The target is excisionase: MPLTKLDIRPITPPANWRMDLGGKTWTITDVAKELHRKVDYVKDNVIKPNRLQLDAEHGGPVRWSKGHGSPYLIKAREMSYWIDKNWQQIQKGGWS

Our starting design is a 64-residue minibinder: SPHETLAELQRRLRRESKDSSPDKVWKRNKPHIKRLKRENRRRLREEEEAARSGGAAALALAAQ

The two are predicted to dock like this:
């Protein structure tokens, strides 16, 4: 039995983290603006590859699109925290 | 892999998403992901049950 529990947990920023974003909903366009990247880059290199952590079904900040024009709806404060923790990997265009 | 942890799975999904579209990577791994999620929920319930039983034993011991 592995010593480490499965670590899918809600992303919980510190209490004082970006309180201006509390309760706000972002779209992919908003995330793209935060990262100074194109929407397709964010979708294909940031959001989708990290679905295990980011999907709201797993405690993440992203309600996944159901397809057919349904938007991704993103908890802004939590997503901004995740972006901060992963900034270098995001800007390198890949994860290792 | 039947012994892959969630951390290992996350790294593999990220790696595979560089070689294939992320949607395709997710779809082909979905049955495995569902199995791991079920196993994780079962483990958390077992830990909660053990904590309750251990707590009951501790209360019984403290009552002596």

Two binder helices lie across a site made of target loops and helical segments. There the target offers nonpolar side chains (L6, I8, P49, L52, W95) among polar and charged ones (K48, N50, R51, Q53, E57, H58). Every structure here is a computed model, and every outcome is a prediction drawn from such models, with nothing measured. Each round mutates the incumbent, the best design so far.

We begin with W26E. The binder's W26, on the second helix, rests against target R51, L52 and H58. What consequence does this mutation have? Predicted binding becomes far weaker, and no reliable pose emerges. A small, charged glutamate probably cannot cover the surface that the broad ring does.

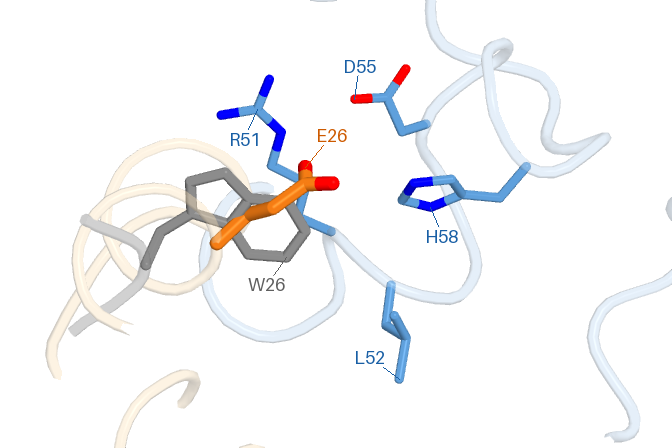
W26E overlaid on the earlier pose near target R51, L52 and H58, with the old side chain gray, the new one orange and target residues blue. Only one of the repeated predictions is pictured each time, with dashes for its possible hydrogen bonds; only those that persist from model to model count as bonds in the text.

On the binder's first helix, L9 also leans on target L52. Does L9N make a better binder? No, a much worse one is predicted, with no settled placement. Burying a polar amide against leucine likely costs hydrogen bonds to water and returns little.

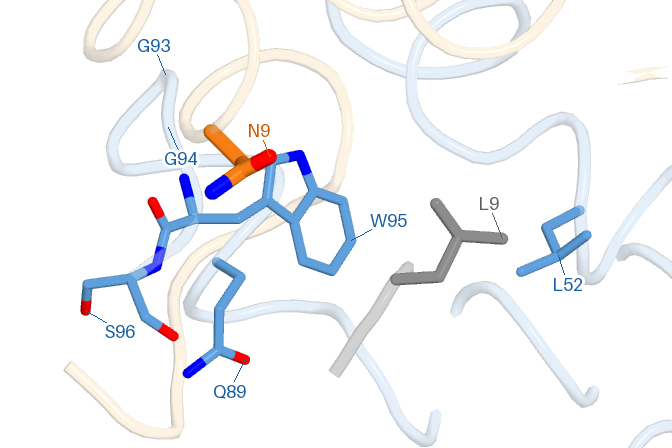
L9N overlaid on the earlier pose, near target L52 and W95.

Now take Q10H+I33D+R43Y. The binder's Q10 hydrogen-bonds to target Q53, I33 grazes target L52, and R43 skims the target's N-terminal stretch. What does this trio do to binding? It severely impairs it in the model, which cannot place the binder with confidence. A lost hydrogen bond or a charge near L52 could be responsible, but we cannot separate them.

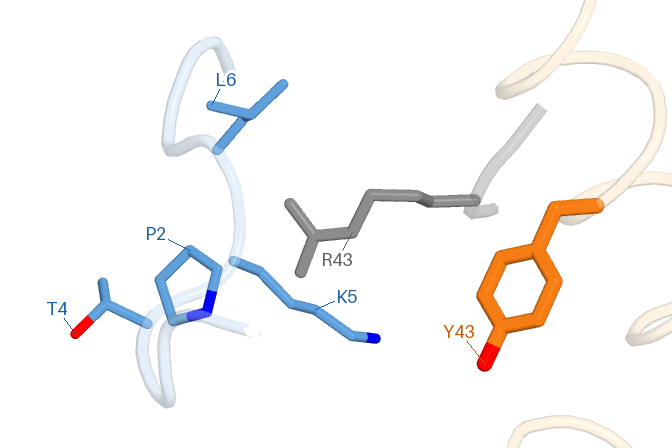
R43Y overlaid on the earlier pose, near target P2, T4, K5 and L6.

In L6A+L13I+V25I, the binder's L6 sits against target L6 and I8, L13 brushes target P49, and V25 has no regular partner. What would you predict for complex formation? It is predicted to be disfavoured, and the pose is uncertain. Shortening the binder's L6 is a natural suspect, though this round does not isolate it.

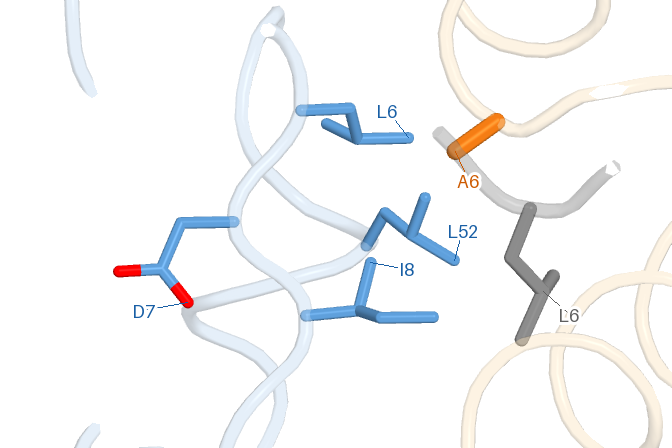
L6A beside target L6, I8 and L52.

The binder's K37, on the second helix, forms a salt bridge with target E57 and both touches and hydrogen-bonds to target H58. Does the K37L variant retain less affinity than the incumbent? No, it is predicted to hold more, and it becomes the incumbent. L37 nestles against target I8, L52 and H58. Elsewhere, binder Q10 reaches target L6 and binder N40 hydrogen-bonds to the backbone of target I8, while binder R14 loses its bond to target Q53. Covering nonpolar surface seems to be worth more here than a salt bridge that competes with water.

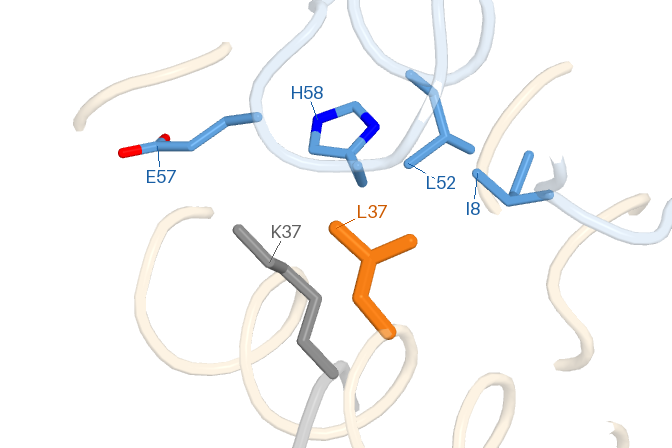
K37L among target I8, L52, E57 and H58.

Near the start of the second helix, the binder's P22 lies against target K48. Is binding with P22F tighter, looser or the same? Far looser, by prediction, and without a dependable pose. Perhaps the bulky ring does not fit among the binder's present side chains.

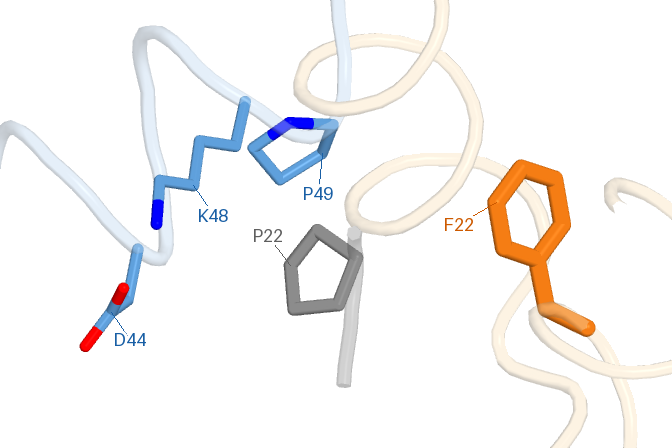
P22F overlaid on the earlier pose, near target D44, K48 and P49.

What consequence does L6A have alone, trimming the binder leucine that meets target L6 and I8? Computed binding becomes weaker. The alanine only grazes target L6, I8 and L52, and binder L37 loses its hold on L52. The longer side chain apparently helps keep this nonpolar cluster together.

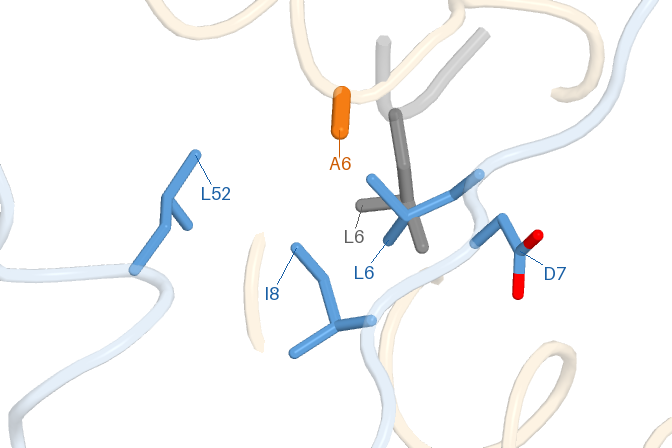
L6A with target L6, D7, I8 and L52.

W26G removes the binder side chain that covers target R51, L52 and H58. Does that make a better binder? No, the prediction is far worse, with no clear docking. Glycine leaves nothing to cover the patch and may loosen the helix too.

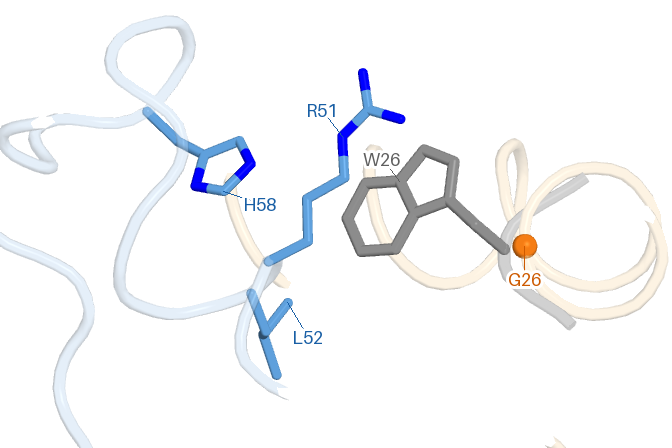
W26G overlaid on the earlier pose, near target R51, L52 and H58.

What does L9R do, putting arginine where the binder's leucine meets target L52? It sharply impairs modelled binding, and the placement is unresolved. A charge presumably suits this greasy contact no better than asparagine does.

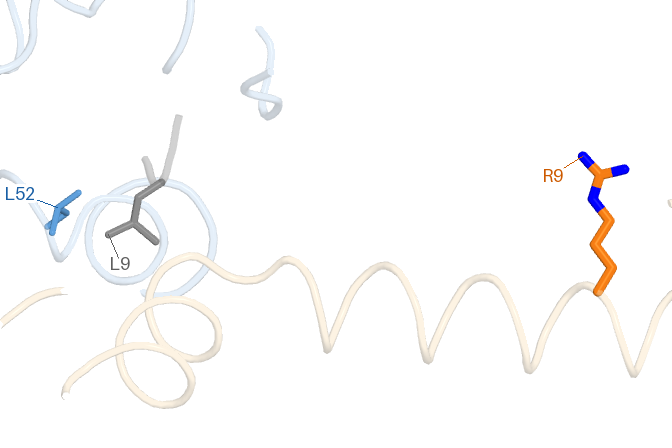
L9R overlaid on the earlier pose, beside target L52.

The binder's R14, on the first helix, hydrogen-bonds to target N50 and lies along target W95. How should R14F affect complex formation? It is predicted to be strongly disfavoured. F14 settles against target K48 and P49 instead, and binder A7 picks up target L6. These contacts apparently cannot replace arginine's mix of reach and hydrogen bonding.

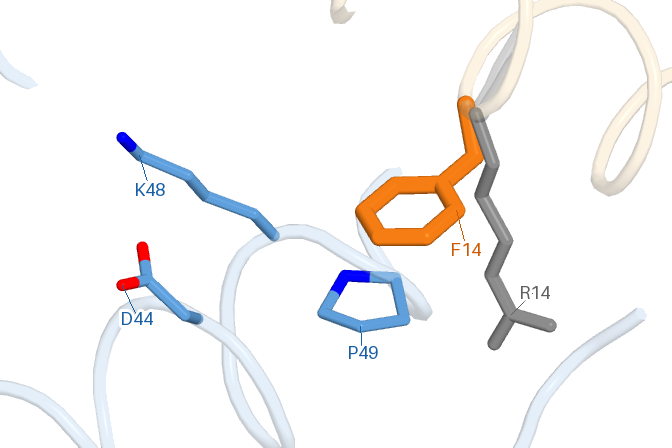
R14F near target D44, K48 and P49, with the old binder overlaid on the new pose.

Consider S17A+P22F+H32Q. The binder's S17 touches target P49, P22 touches target K48, and H32 has no lasting contact. Does this variant retain less affinity than the incumbent? No, it holds more in the model, and all three mutations join K37L in the new incumbent. F22 spans target K48 and P49, while A17 and Q32 make no steady contact and binder L6 lets go of target I8. Remember that P22F alone fares badly. A17 may make room for the ring at P49, but no variant separates its role from that of Q32.

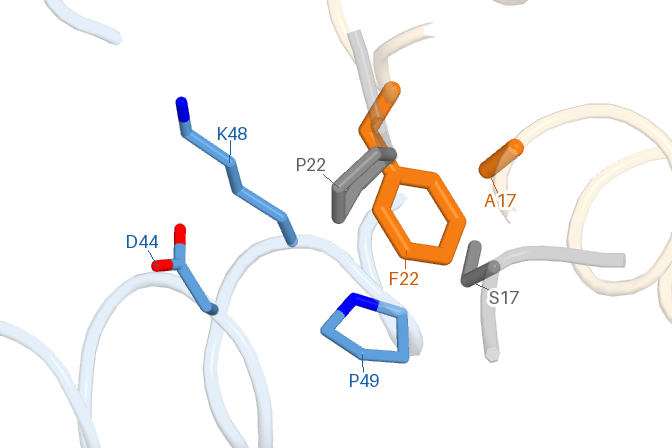
P22F and S17A near target D44, K48 and P49.

The binder's R28, on the second helix, has no consistent partner on the target. What is your verdict on R28K: tighter, looser or the same? Much looser, the prediction says, and no trustworthy pose is found. The contacts do not explain this result.

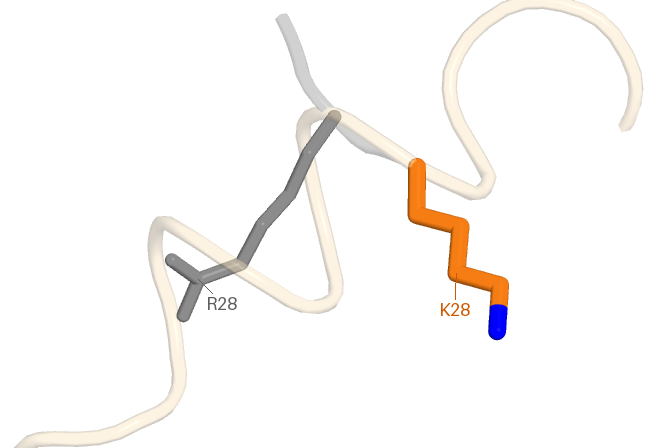
R28K overlaid on the earlier pose, with no target residue close enough to draw.

In L9V+K18R+L37P, the binder's L9 meets target L52, K18 just reaches target S96, and L37 covers target I8, L52 and H58. What is the consequence? Predicted binding becomes far weaker, with no convincing arrangement. Proline may disrupt the second helix and valine may fall short of L52, though neither is tested alone.

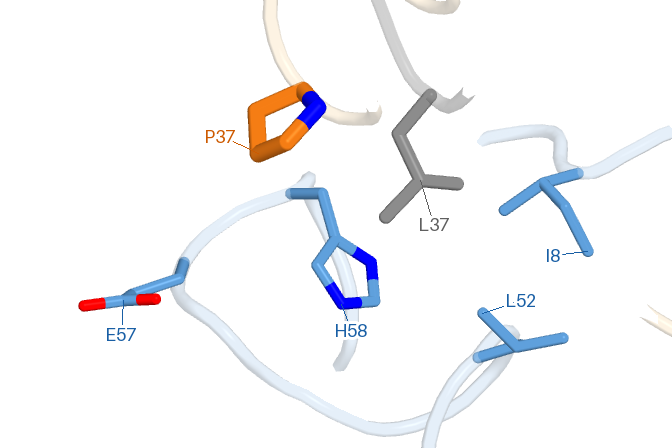
L37P overlaid on the earlier pose, near target I8, L52 and H58.

Next comes L6A+Q10K+W26F. The binder's L6 contacts target L6, Q10 lies on target L6 and L52 while hydrogen-bonding to Q53, and W26 covers target R51 and L52. Is this a better binder? No, it is predicted to be far worse, and its pose is in doubt. Disturbing several neighbouring contacts at once is the likely cause, even with a ring kept at position 26.

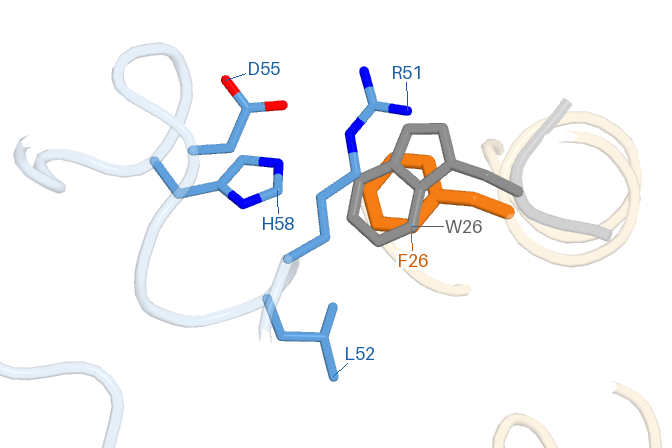
W26F near target R51, L52, D55 and H58.

In R11Y+R14W+F22L, the binder's R11 brushes target T4, R14 hydrogen-bonds to target N50 and the backbone of P49 and W95, and F22 lies over target K48 and P49. What do these mutations do? They greatly impair computed binding. L22 keeps the same partners, but Y11 and W14 find no stable ones. Binder L6 and L13 gain contact with target I8 and L52 respectively, while binder N40 and L9 lose it, and Q10 drops its bond to target Q53. Losing arginine's hydrogen bonds plausibly contributes, as with R14F.

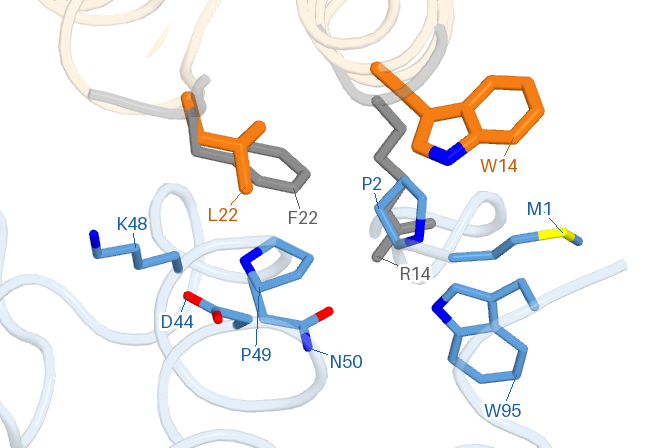
R14W and F22L near target K48, P49, N50 and W95.

Now try F22L+W26V+K30N. The binder's F22 covers target K48 and P49, W26 covers target R51 and L52, and K30 skims target E57. What happens to complex formation? It is predicted to be heavily disfavoured, with no well-defined pose. The other W26 variants point to the missing tryptophan, without clearing its companions.

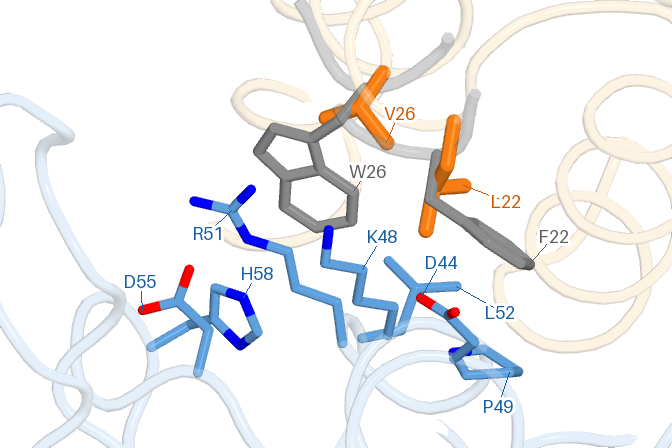
F22L and W26V overlaid on the earlier pose, near target K48, P49, R51 and L52.

The binder's K27, on the second helix, makes no persistent target contact. Does K27R retain less affinity? No, predicted affinity is about the same, and the incumbent stays. The arginine likewise finds no partner, so the interface probably sees little change.

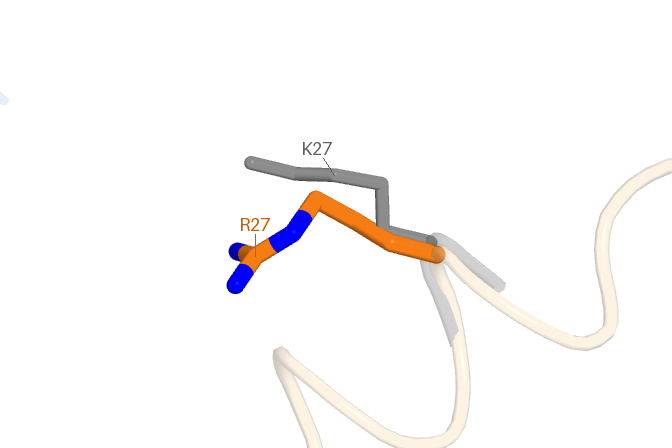
K27R, with no target residue close enough to draw.

In L6I+W26K+R41V, the binder's L6 meets target L6, W26 rests on target R51 and L52, and R41 grazes target H58. Tighter, looser or the same? Looser in the model, and in a different pose. I6 lies against target I8 and R9, and V41 against target H58, while K26 only skims target L6 and L52. The rearrangement may partly offset the loss of the ring.

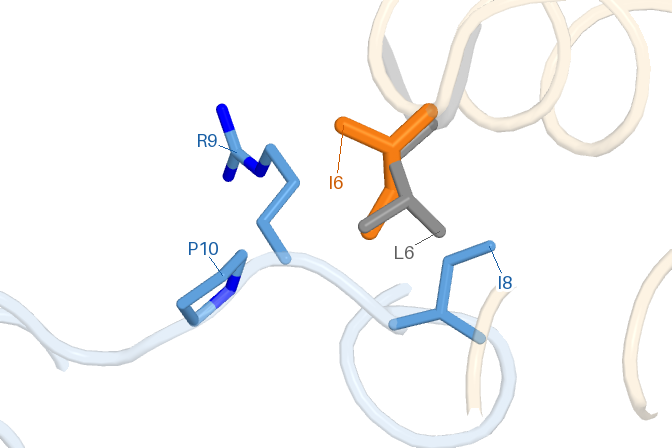
L6I near target I8, R9 and P10, with the old binder overlaid on the new pose.

What consequence does L9W have, enlarging the binder side chain that sits on target L52? Predicted binding becomes far weaker. W9 still meets L52, but the pose shifts. Binder R11, R14 and L36 gain contact with target S96, P49 and L6 respectively, while binder Q10 leaves target L6 and L37 leaves target I8 and L52. The oversized ring seems to lever its neighbours away.

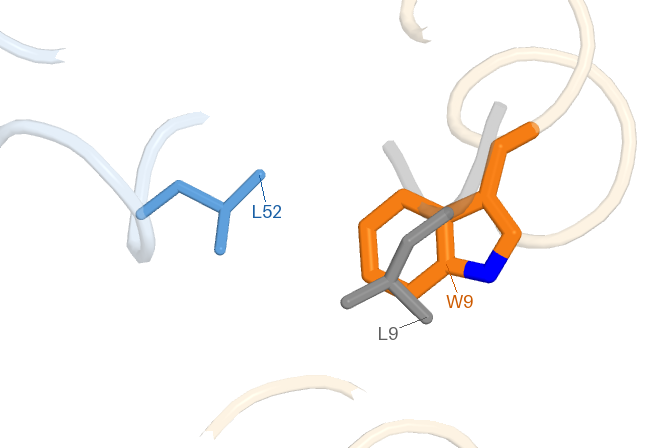
L9W beside target L52.

The best design overall carries S17A+P22F+H32Q+K37L and is predicted to bind far better than the start, with a confidently modelled interface: SPHETLAELQRRLRREAKDSSFDKVWKRNKPQIKRLLRENRRRLREEEEAARSGGAAALALAAQ

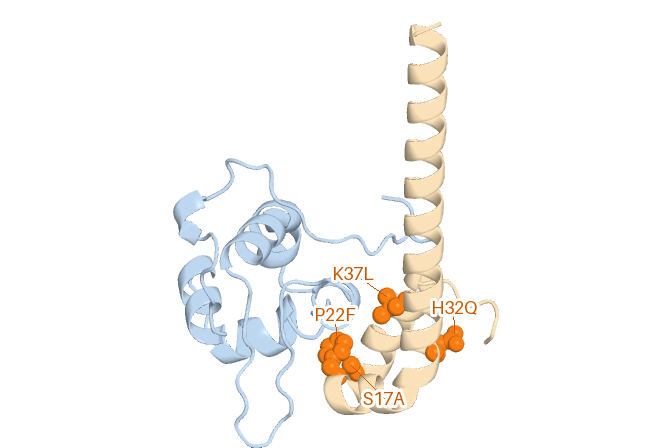
The final complex, with the target pale blue, the binder pale orange and side chains that differ from the start as orange spheres.

So what does this target want? The predictions favour nonpolar cover over its L6, I8 and L52, supplied by leucines at binder positions 6, 9 and 37 and tryptophan at 26. They favour arginine at 14 for hydrogen bonds around target N50, and phenylalanine at 22 over target K48 and P49, though only in the company of A17 and Q32. The best model also links binder Q10 to target Q53 and binder N40 to the backbone of target I8, with salt bridges from binder D23, R43 and E47 to target K48, D7 and R9 respectively; none of these is tested alone.

The predictions argue against polarity, charge or great bulk at binder position 9, against shrinking 6 or 26, and against an aromatic at 14. Proline at 37 is suspect as well. And keep the binder's R28, because even a mild mutation away from the contacts can carry a large predicted cost.